Target: putative XRE family transcriptional regulator from Lactococcus, sequence MTNETLPLKKHRLLHDLTQKQVAEKIGVSKEAVSNWERGLTFPTPPNIDKLCELYDTNYTLINFYPNIPFNGISKHLTT

Starting nanobody, numbered sequentially along the chain: QVQLVESGGGLVQAGGSLTLSCVASGRTDSLRRMGWFRQAPGKEREFVAAISRLLGLANYADSVKGRFTISRDDAKNTVYLQMNSLKPEETAVYYCAAGNESGMGISESEYQYWGQGTQVTVSS

Modelled complex:
Amino acid sequence: MTNETLPLKKHRLLHDLTQKQVAEKIGVSKEAVSNWERGLTFPTPPNIDKLCELYDTNYTLINFYPNIPFNGISKHLTT
Amino acid sequence: QVQLVESGGGLVQAGGSLTLSCVASGRTDSLRRMGWFRQAPGKEREFVAAISRLLGLANYADSVKGRFTISRDDAKNTVYLQMNSLKPEETAVYYCAAGNESGMGISESEYQYWGQGTQVTVSS
Repeated sequence: MTNETLPLKKHRLLHDLTQKQVAEKIGVSKEAVSNWERGLTFPTPPNIDKLCELYDTNYTLINFYPNIPFNGISKHLTT
Repeated sequence: QVQLVESGGGLVQAGGSLTLSCVASGRTDSLRRMGWFRQAPGKEREFVAAISRLLGLANYADSVKGRFTISRDDAKNTVYLQMNSLKPEETAVYYCAAGNESGMGISESEYQYWGQGTQVTVSS
């Protein structure tokens, strides 16, 4: 048993679903799903609830803030 | 505080069909799933089927796939279990259950509310 969270993309891939399939099942555009997974937008509470149903998970097991570098650009962060 | 009331149980011959109903009342707005469990004499209660509230996603125990269908009428806060091709070993008390958690869990611990049960008897 772990309390690890997974990004939305990982939850989707564990269910063998495409972004288009998720969009169709949730009732949103494929672009909305893509933007959520990239951290560009955040799903609304009703859509979070639908995603939890679809991915057979709960809100506390989803990481909504993946640290994915945009176009390979990263600021050099000092320690 | 949610109350669940089952109905539709009874005696049916093997190969027959029966529809169970479960009406939820009270504070039902937080419910995320409803489902059915059953307990045969001398056995532990086991999962039968569940349906999610928002997307209507159904999950079934392997032993009933293809023969049982769970459905819901959200306007009536009612869940139905259509049972076809019934077998004598499916004789049991059938319990309606409801839970507040997201997901399609099959564990009893994921369900906070339970009905009193309805007897289904399948004769040979």

All structures and binding effects here were computed, not measured, and may be mistaken.

## Variant 1

Ser52→Asn + Leu57→Tyr changed the binder's CDR2, where Ser52 had hydrogen-bonded to target Glu53 and Leu57 had rested on target Leu54. The variant was predicted to bind worse than its parent, the starting design, and was dropped. It had no reliable placement, perhaps because larger side chains crowded the target helix.

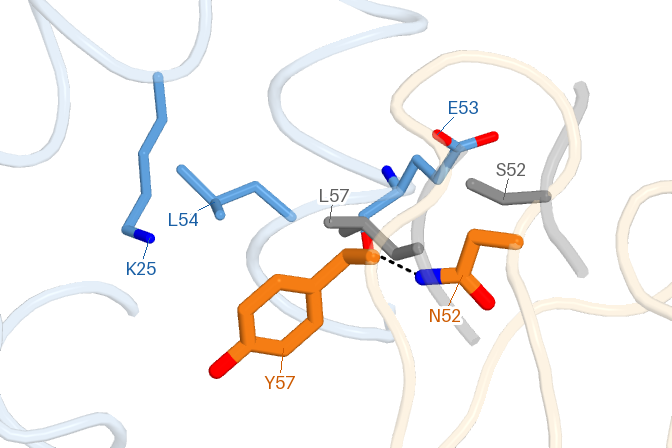
Ser52→Asn + Leu57→Tyr near target Lys25, Glu53 and Leu54, with old side chains gray, new ones orange and target residues blue. Each close-up shows one of several predicted models, with close polar atoms joined by dashes; a bond that most other predictions lack is treated as absent in the text.

## Variant 2

Gly103→Ile + Met104→Arg altered CDR3. Gly103 had only grazed the target, while Met104 had lain against target Asp56 with a backbone hydrogen bond. Predicted to bind better, this variant became the parent. Ile103 covered target loop residues Asp56, Thr57 and Asn58, and Arg104 added a salt bridge to Asp56. Either the added surface or the charge pairing could have helped.

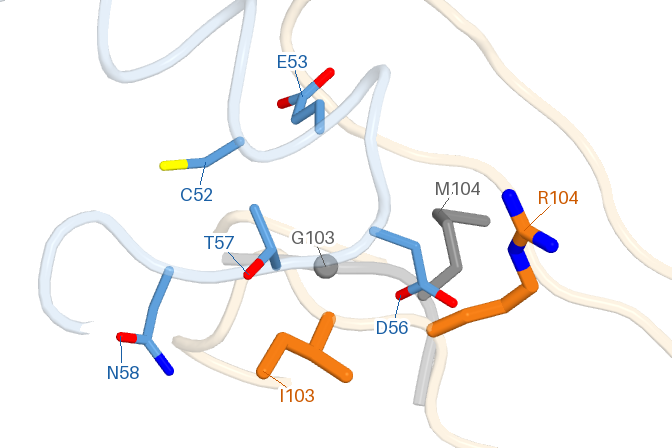
Gly103→Ile + Met104→Arg beside target Asp56, Thr57 and Asn58.

## Variant 3

Ser102→Tyr replaced a small CDR3 residue touching target Cys52 and Glu53. The variant was predicted to bind about as well as the parent and was not kept. Tyrosine retained both contacts and reached target Asp49 with a hydrogen bond, so the ring apparently fitted without paying off.

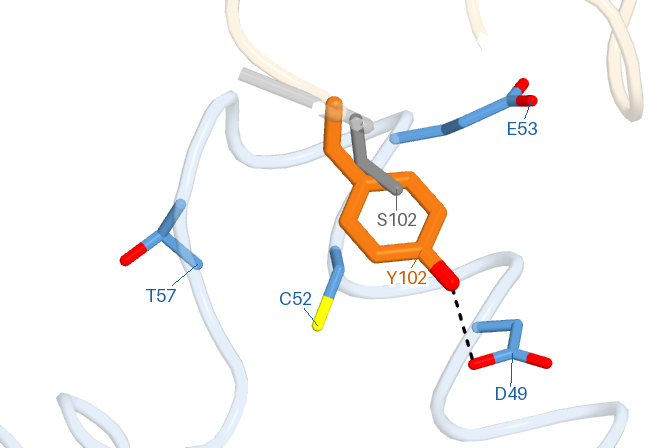
Ser102→Tyr with target Asp49, Cys52 and Glu53.

## Variant 4

Leu54→Phe enlarged a CDR2 side chain that had sat on target Asp49, Lys50 and Glu53. With this single swap the design was predicted to bind better, and it became the parent. Phe54 lost Lys50 but kept the other contacts, including a backbone hydrogen bond to Glu53. A flat ring may have covered the carbon portions of the acidic side chains more snugly.

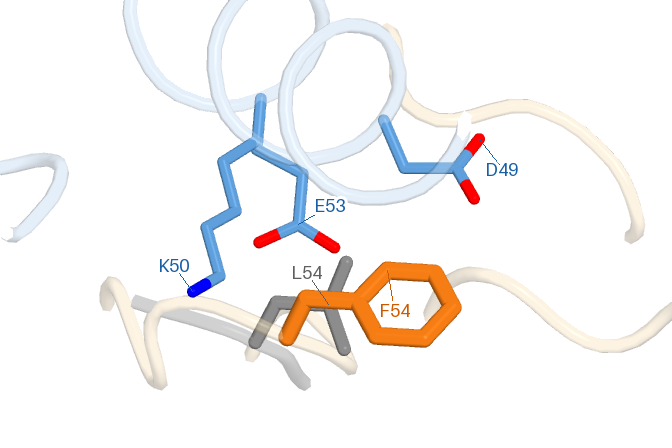
Leu54→Phe against target Asp49, Lys50 and Glu53.

## Variant 5

Phe54→Glu + Leu55→His + Ile103→Ser + Arg104→His spanned both loops. Binder residues 54 and 55 had covered the target helix between Asp49 and Leu54, while 103 and 104 had held target Asp56 and Thr57. The variant was predicted to bind far worse, and the parent stayed. No dependable pose emerged. Lost hydrophobic surface, a weaker partner for Asp56 and a new acid beside target acids were all plausible causes.

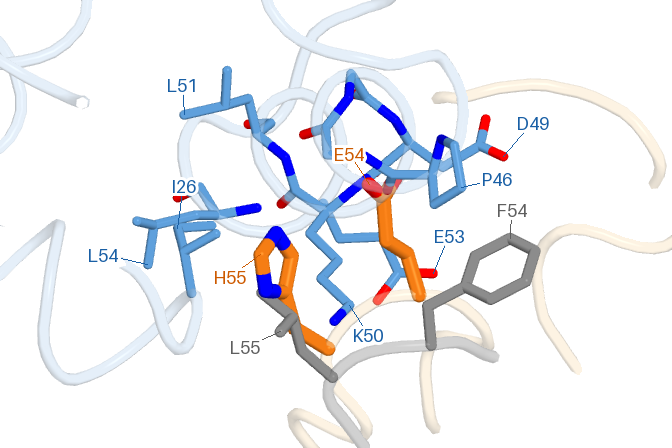
Phe54→Glu + Leu55→His laid onto the parent's pose, near target Asp49, Lys50, Glu53 and Leu54.

## Variant 6

Phe54→Arg + Ser102→Asp put charges where the binder had contacted target Asp49, Cys52 and Glu53. The pair was predicted to bind far worse and was discarded. Its position on the target was uncertain. Asp102 may have been repelled by the nearby acids, and flexible Arg54 may have been a poor substitute for the ring despite its complementary charge.

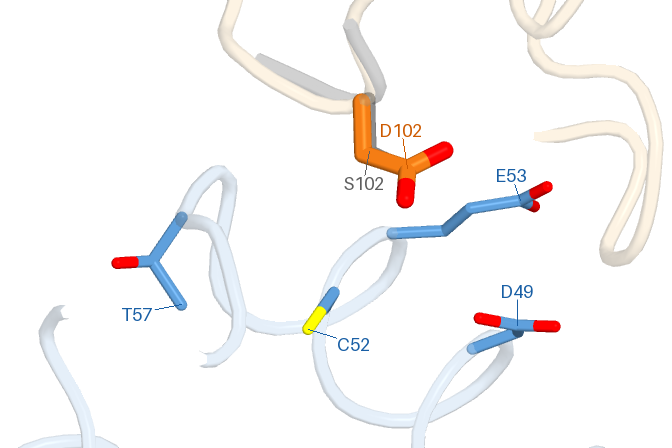
Ser102→Asp near target Asp49, Cys52 and Glu53.

## Variant 7

Leu57→Gln + Ile103→Thr + Arg104→Ser replaced residues that had touched target Glu53, Asp56 and Thr57, including the salt bridge to Asp56. This variant was predicted to bind far worse, so the parent stood. Gln57 and Thr103 only brushed the target, and Ser104 kept just the backbone hydrogen bond. The shorter CDR3 side chains probably left the target loop too exposed, though Gln57 may have shared the blame.

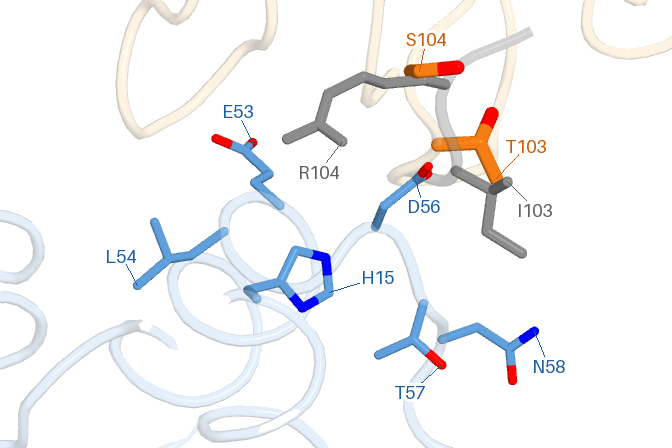
Ile103→Thr + Arg104→Ser beside target Asp56, Thr57 and Asn58.

## Variant 8

Phe54→Asn + Leu57→Ile changed two CDR2 residues that had leaned on target Glu53, with Phe54 also covering Asp49. Predicted binding was essentially unchanged, and neither swap was kept. Asn54 gave up Asp49 but added a hydrogen bond to Glu53, while Ile57 touched target Glu53 and Leu54. Elsewhere, binder Arg53 lost its backbone bond and Ile103 left Asp56. Gains and losses may have cancelled.

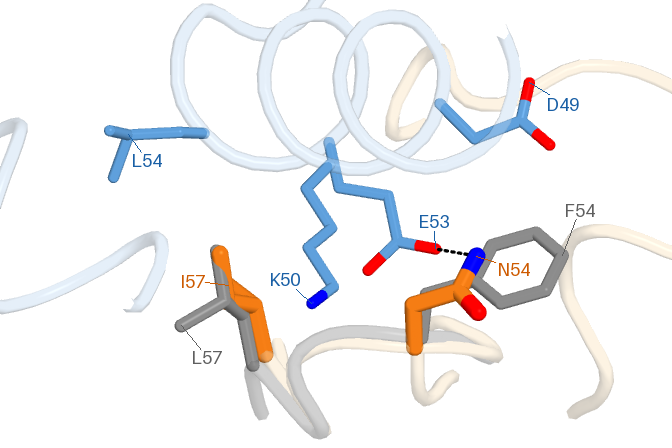
Phe54→Asn + Leu57→Ile around target Asp49, Glu53 and Leu54.

## Variant 9

Ser102→Ala + Ile103→Lys altered neighbours that had rested on target Cys52 and Glu53, and on Asp56 and Thr57, respectively. The variant was predicted to bind much like the parent, which remained. Ala102 kept the serine's contacts, suggesting the hydroxyl was dispensable. Lys103 lay on Asp56 without a salt bridge and lost Thr57, possibly offset by a new hydrogen bond from binder Glu101 to target Asn58.

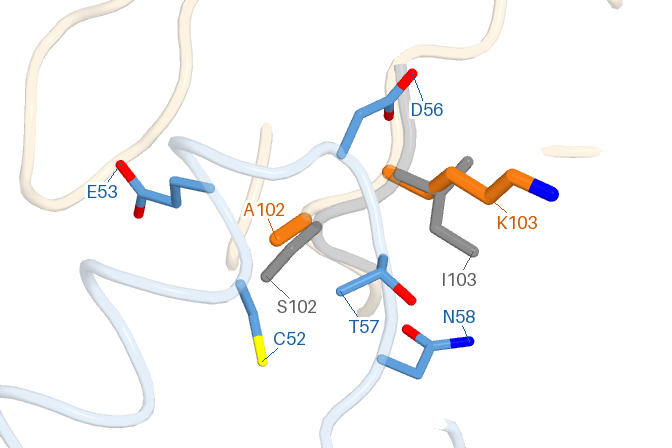
Ser102→Ala + Ile103→Lys with target Cys52, Glu53, Asp56 and Thr57.

## Variant 10

Ser102→Tyr returned, now on the Phe54 parent, where the serine still touched target Cys52 and Glu53. It was predicted to bind no better or worse and was set aside. Tyr102 hydrogen-bonded to target Asp49 and met Cys52 and Asn58, and binder Glu101 also bonded to Asn58. However, binder Arg32 lost its salt bridge to Asp49 and Leu55 slipped off Glu53, which may have balanced the gains.

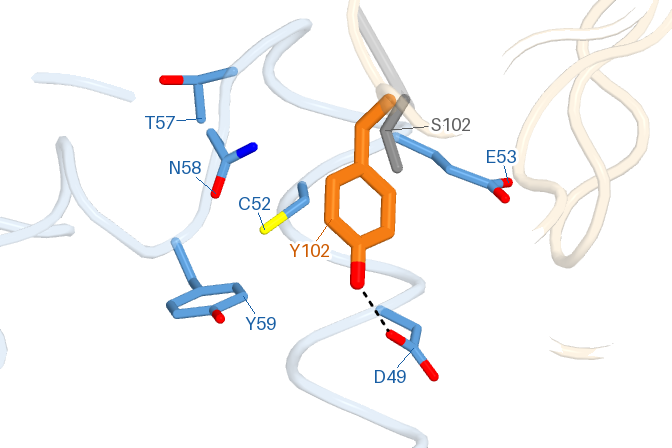
Ser102→Tyr among target Asp49, Cys52, Asn58 and Tyr59.

## Variant 11

Ser52→Thr + Phe54→Leu changed the serine bonded to target Glu53 and the ring lying over Asp49 and Glu53. The result was predicted to bind worse and was not carried forward. Thr52 preserved the hydrogen bond and binder Leu54 regained target Lys50, but Ile103 lost contact with Asp56. Removing the ring was a likely cause, given variant 4, although threonine's extra methyl could also have mattered.

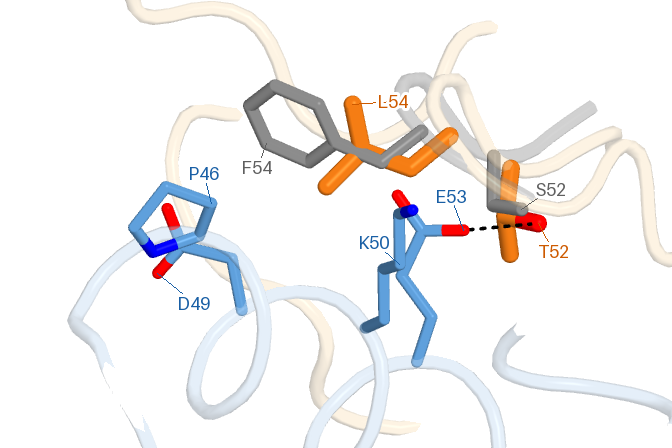
Ser52→Thr + Phe54→Leu near target Asp49, Lys50 and Glu53.

## Variant 12

Leu57→Ile + Glu101→Gln + Ser102→Tyr combined CDR2 and CDR3 swaps. Leu57 had touched target Glu53, Ser102 had touched Cys52 and Glu53, and Glu101 had lacked a steady partner. Together they were predicted to bind better, giving a new parent. Tyr102 hydrogen-bonded to Asp49 and lay against Cys52 and Asn58, while Ile57 skimmed the helix and Gln101 stayed free. Tyrosine alone had made no difference, so the gain probably involved its companions, perhaps through less negative charge near an acidic surface.

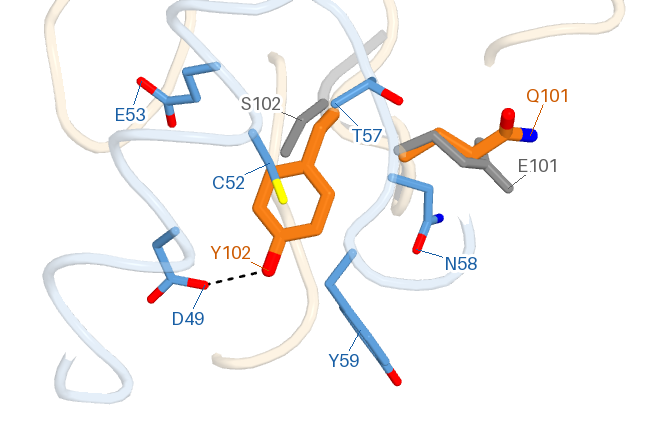
Glu101→Gln + Ser102→Tyr with target Asp49, Cys52, Asn58 and Tyr59.

## Variant 13

Ser52→Asn + Arg53→Asn replaced two binder residues hydrogen-bonded to target Glu53, the arginine through its backbone. The variant was predicted to bind far worse and was dropped. As in variant 1, which also carried Asn52, no trustworthy pose was found. The longer side chain may have disturbed the fit around Glu53, and losing arginine's positive charge could have added to the cost.

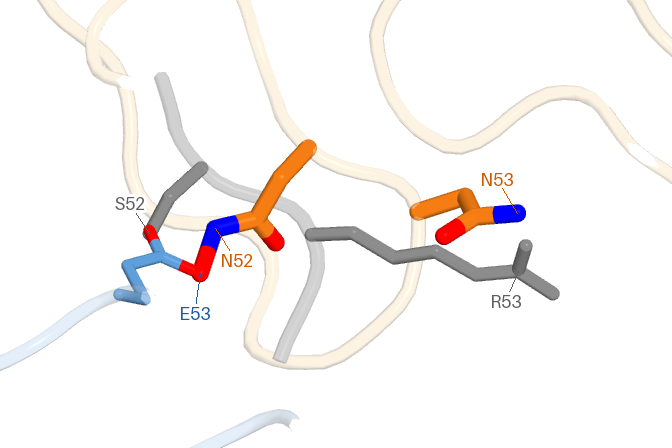
Ser52→Asn + Arg53→Asn at target Glu53.

## Variant 14

In Ser52→Thr + Phe54→Leu + Ala58→Thr + Gly105→Ser, the first two positions had contacted target Glu53, with Phe54 also on Asp49, and the others had made no lasting contact. This combination was predicted to bind worse, leaving the parent in place. Thr52 and Leu54 behaved as in variant 11, Thr58 and Ser105 stayed clear, and Tyr102 traded target Asn58 for Glu53. The repeated decline pointed to the shared pair of swaps.

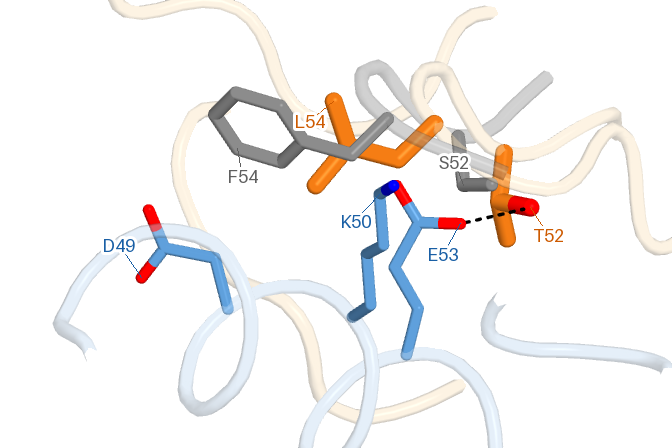
Ser52→Thr + Phe54→Leu beside target Asp49, Lys50 and Glu53.

## Variant 15

Ser30→Asp + Arg104→Lys + Ile106→Tyr + Glu110→Asn changed one CDR1 and three CDR3 residues. Only Arg104 had steadily touched the target, through packing and a backbone hydrogen bond at Asp56, with no salt bridge in this parent. The variant was predicted to bind better and took over as parent. Lys104 made the same contacts and the other three still made no steady ones, so the contacts did not explain the gain.

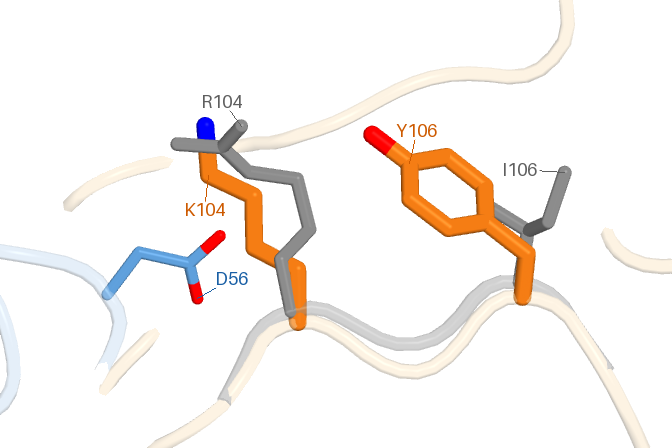
Arg104→Lys + Ile106→Tyr near target Asp56.

## Variant 16

Ser52→Asp + Phe54→Leu + Gly56→Glu + Tyr102→Phe again involved both loops. Ser52 and Phe54 had held target Glu53, Gly56 had grazed it, and Tyr102 had hydrogen-bonded to Asp49 while lying on Cys52, Asn58 and Tyr59. Predicted to bind far worse, the variant was discarded. It could not be placed reliably. Two new acids near Glu53 probably repelled it, and the loss of the ring at 54 and the hydroxyl at 102 may have contributed.

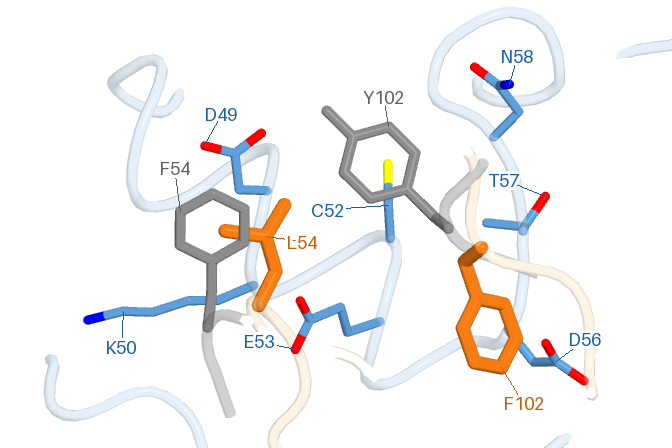
Phe54→Leu + Tyr102→Phe laid onto the parent's pose, with target Asp49, Cys52, Glu53 and Asn58.

## What the predictions favor

Variant 15 was the best design, with a confidently modelled interface, and was predicted to bind far better than the start. It carried the swaps from variants 2, 4, 12 and 15, with lysine superseding arginine at 104.

Final sequence: QVQLVESGGGLVQAGGSLTLSCVASGRTDDLRRMGWFRQAPGKEREFVAAISRFLGIANYADSVKGRFTISRDDAKNTVYLQMNSLKPEETAVYYCAAGNQYIKGYSESNYQYWGQGTQVTVSS

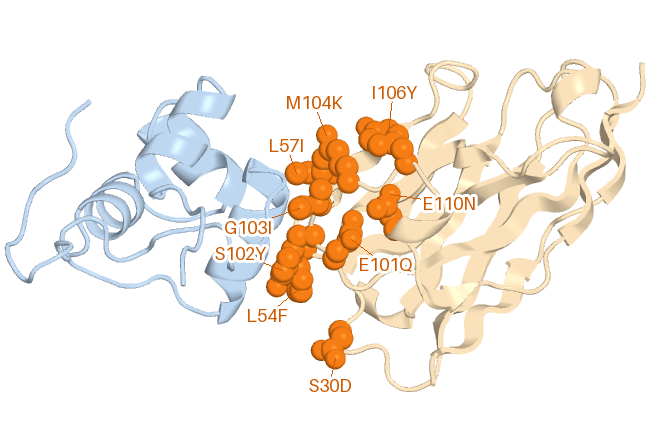
The final complex, with the target pale blue, the binder pale orange and side chains that differ from the start as orange spheres.

On the target helix, the predictions favored a CDR2 that cradled Glu53 with a hydrogen bond from Ser52 and backbone bonds from binder residues 53 to 55. Phenylalanine was preferred to leucine at 54, the only gain isolated to one swap, although asparagine was tolerated alongside Ile57. Aliphatic Leu55 covered target Lys50 and Leu54, and Ile57 rested on Glu53.

In CDR3, they favored Tyr102 reaching from target Asp49 to Asn58 and Tyr59, though it gave no gain alone. The target loop at Asp56 and Thr57 suited a sizeable side chain such as isoleucine at 103 and a long, basic one at 104, whose backbone bonded to Asp56.

The predictions argued against replacing Ser52, adding acids that face target Asp49 or Glu53, placing either charge at binder position 54, and shortening 103 and 104 together. Each of these cautions came from variants with several swaps, so the individual causes remained inferences.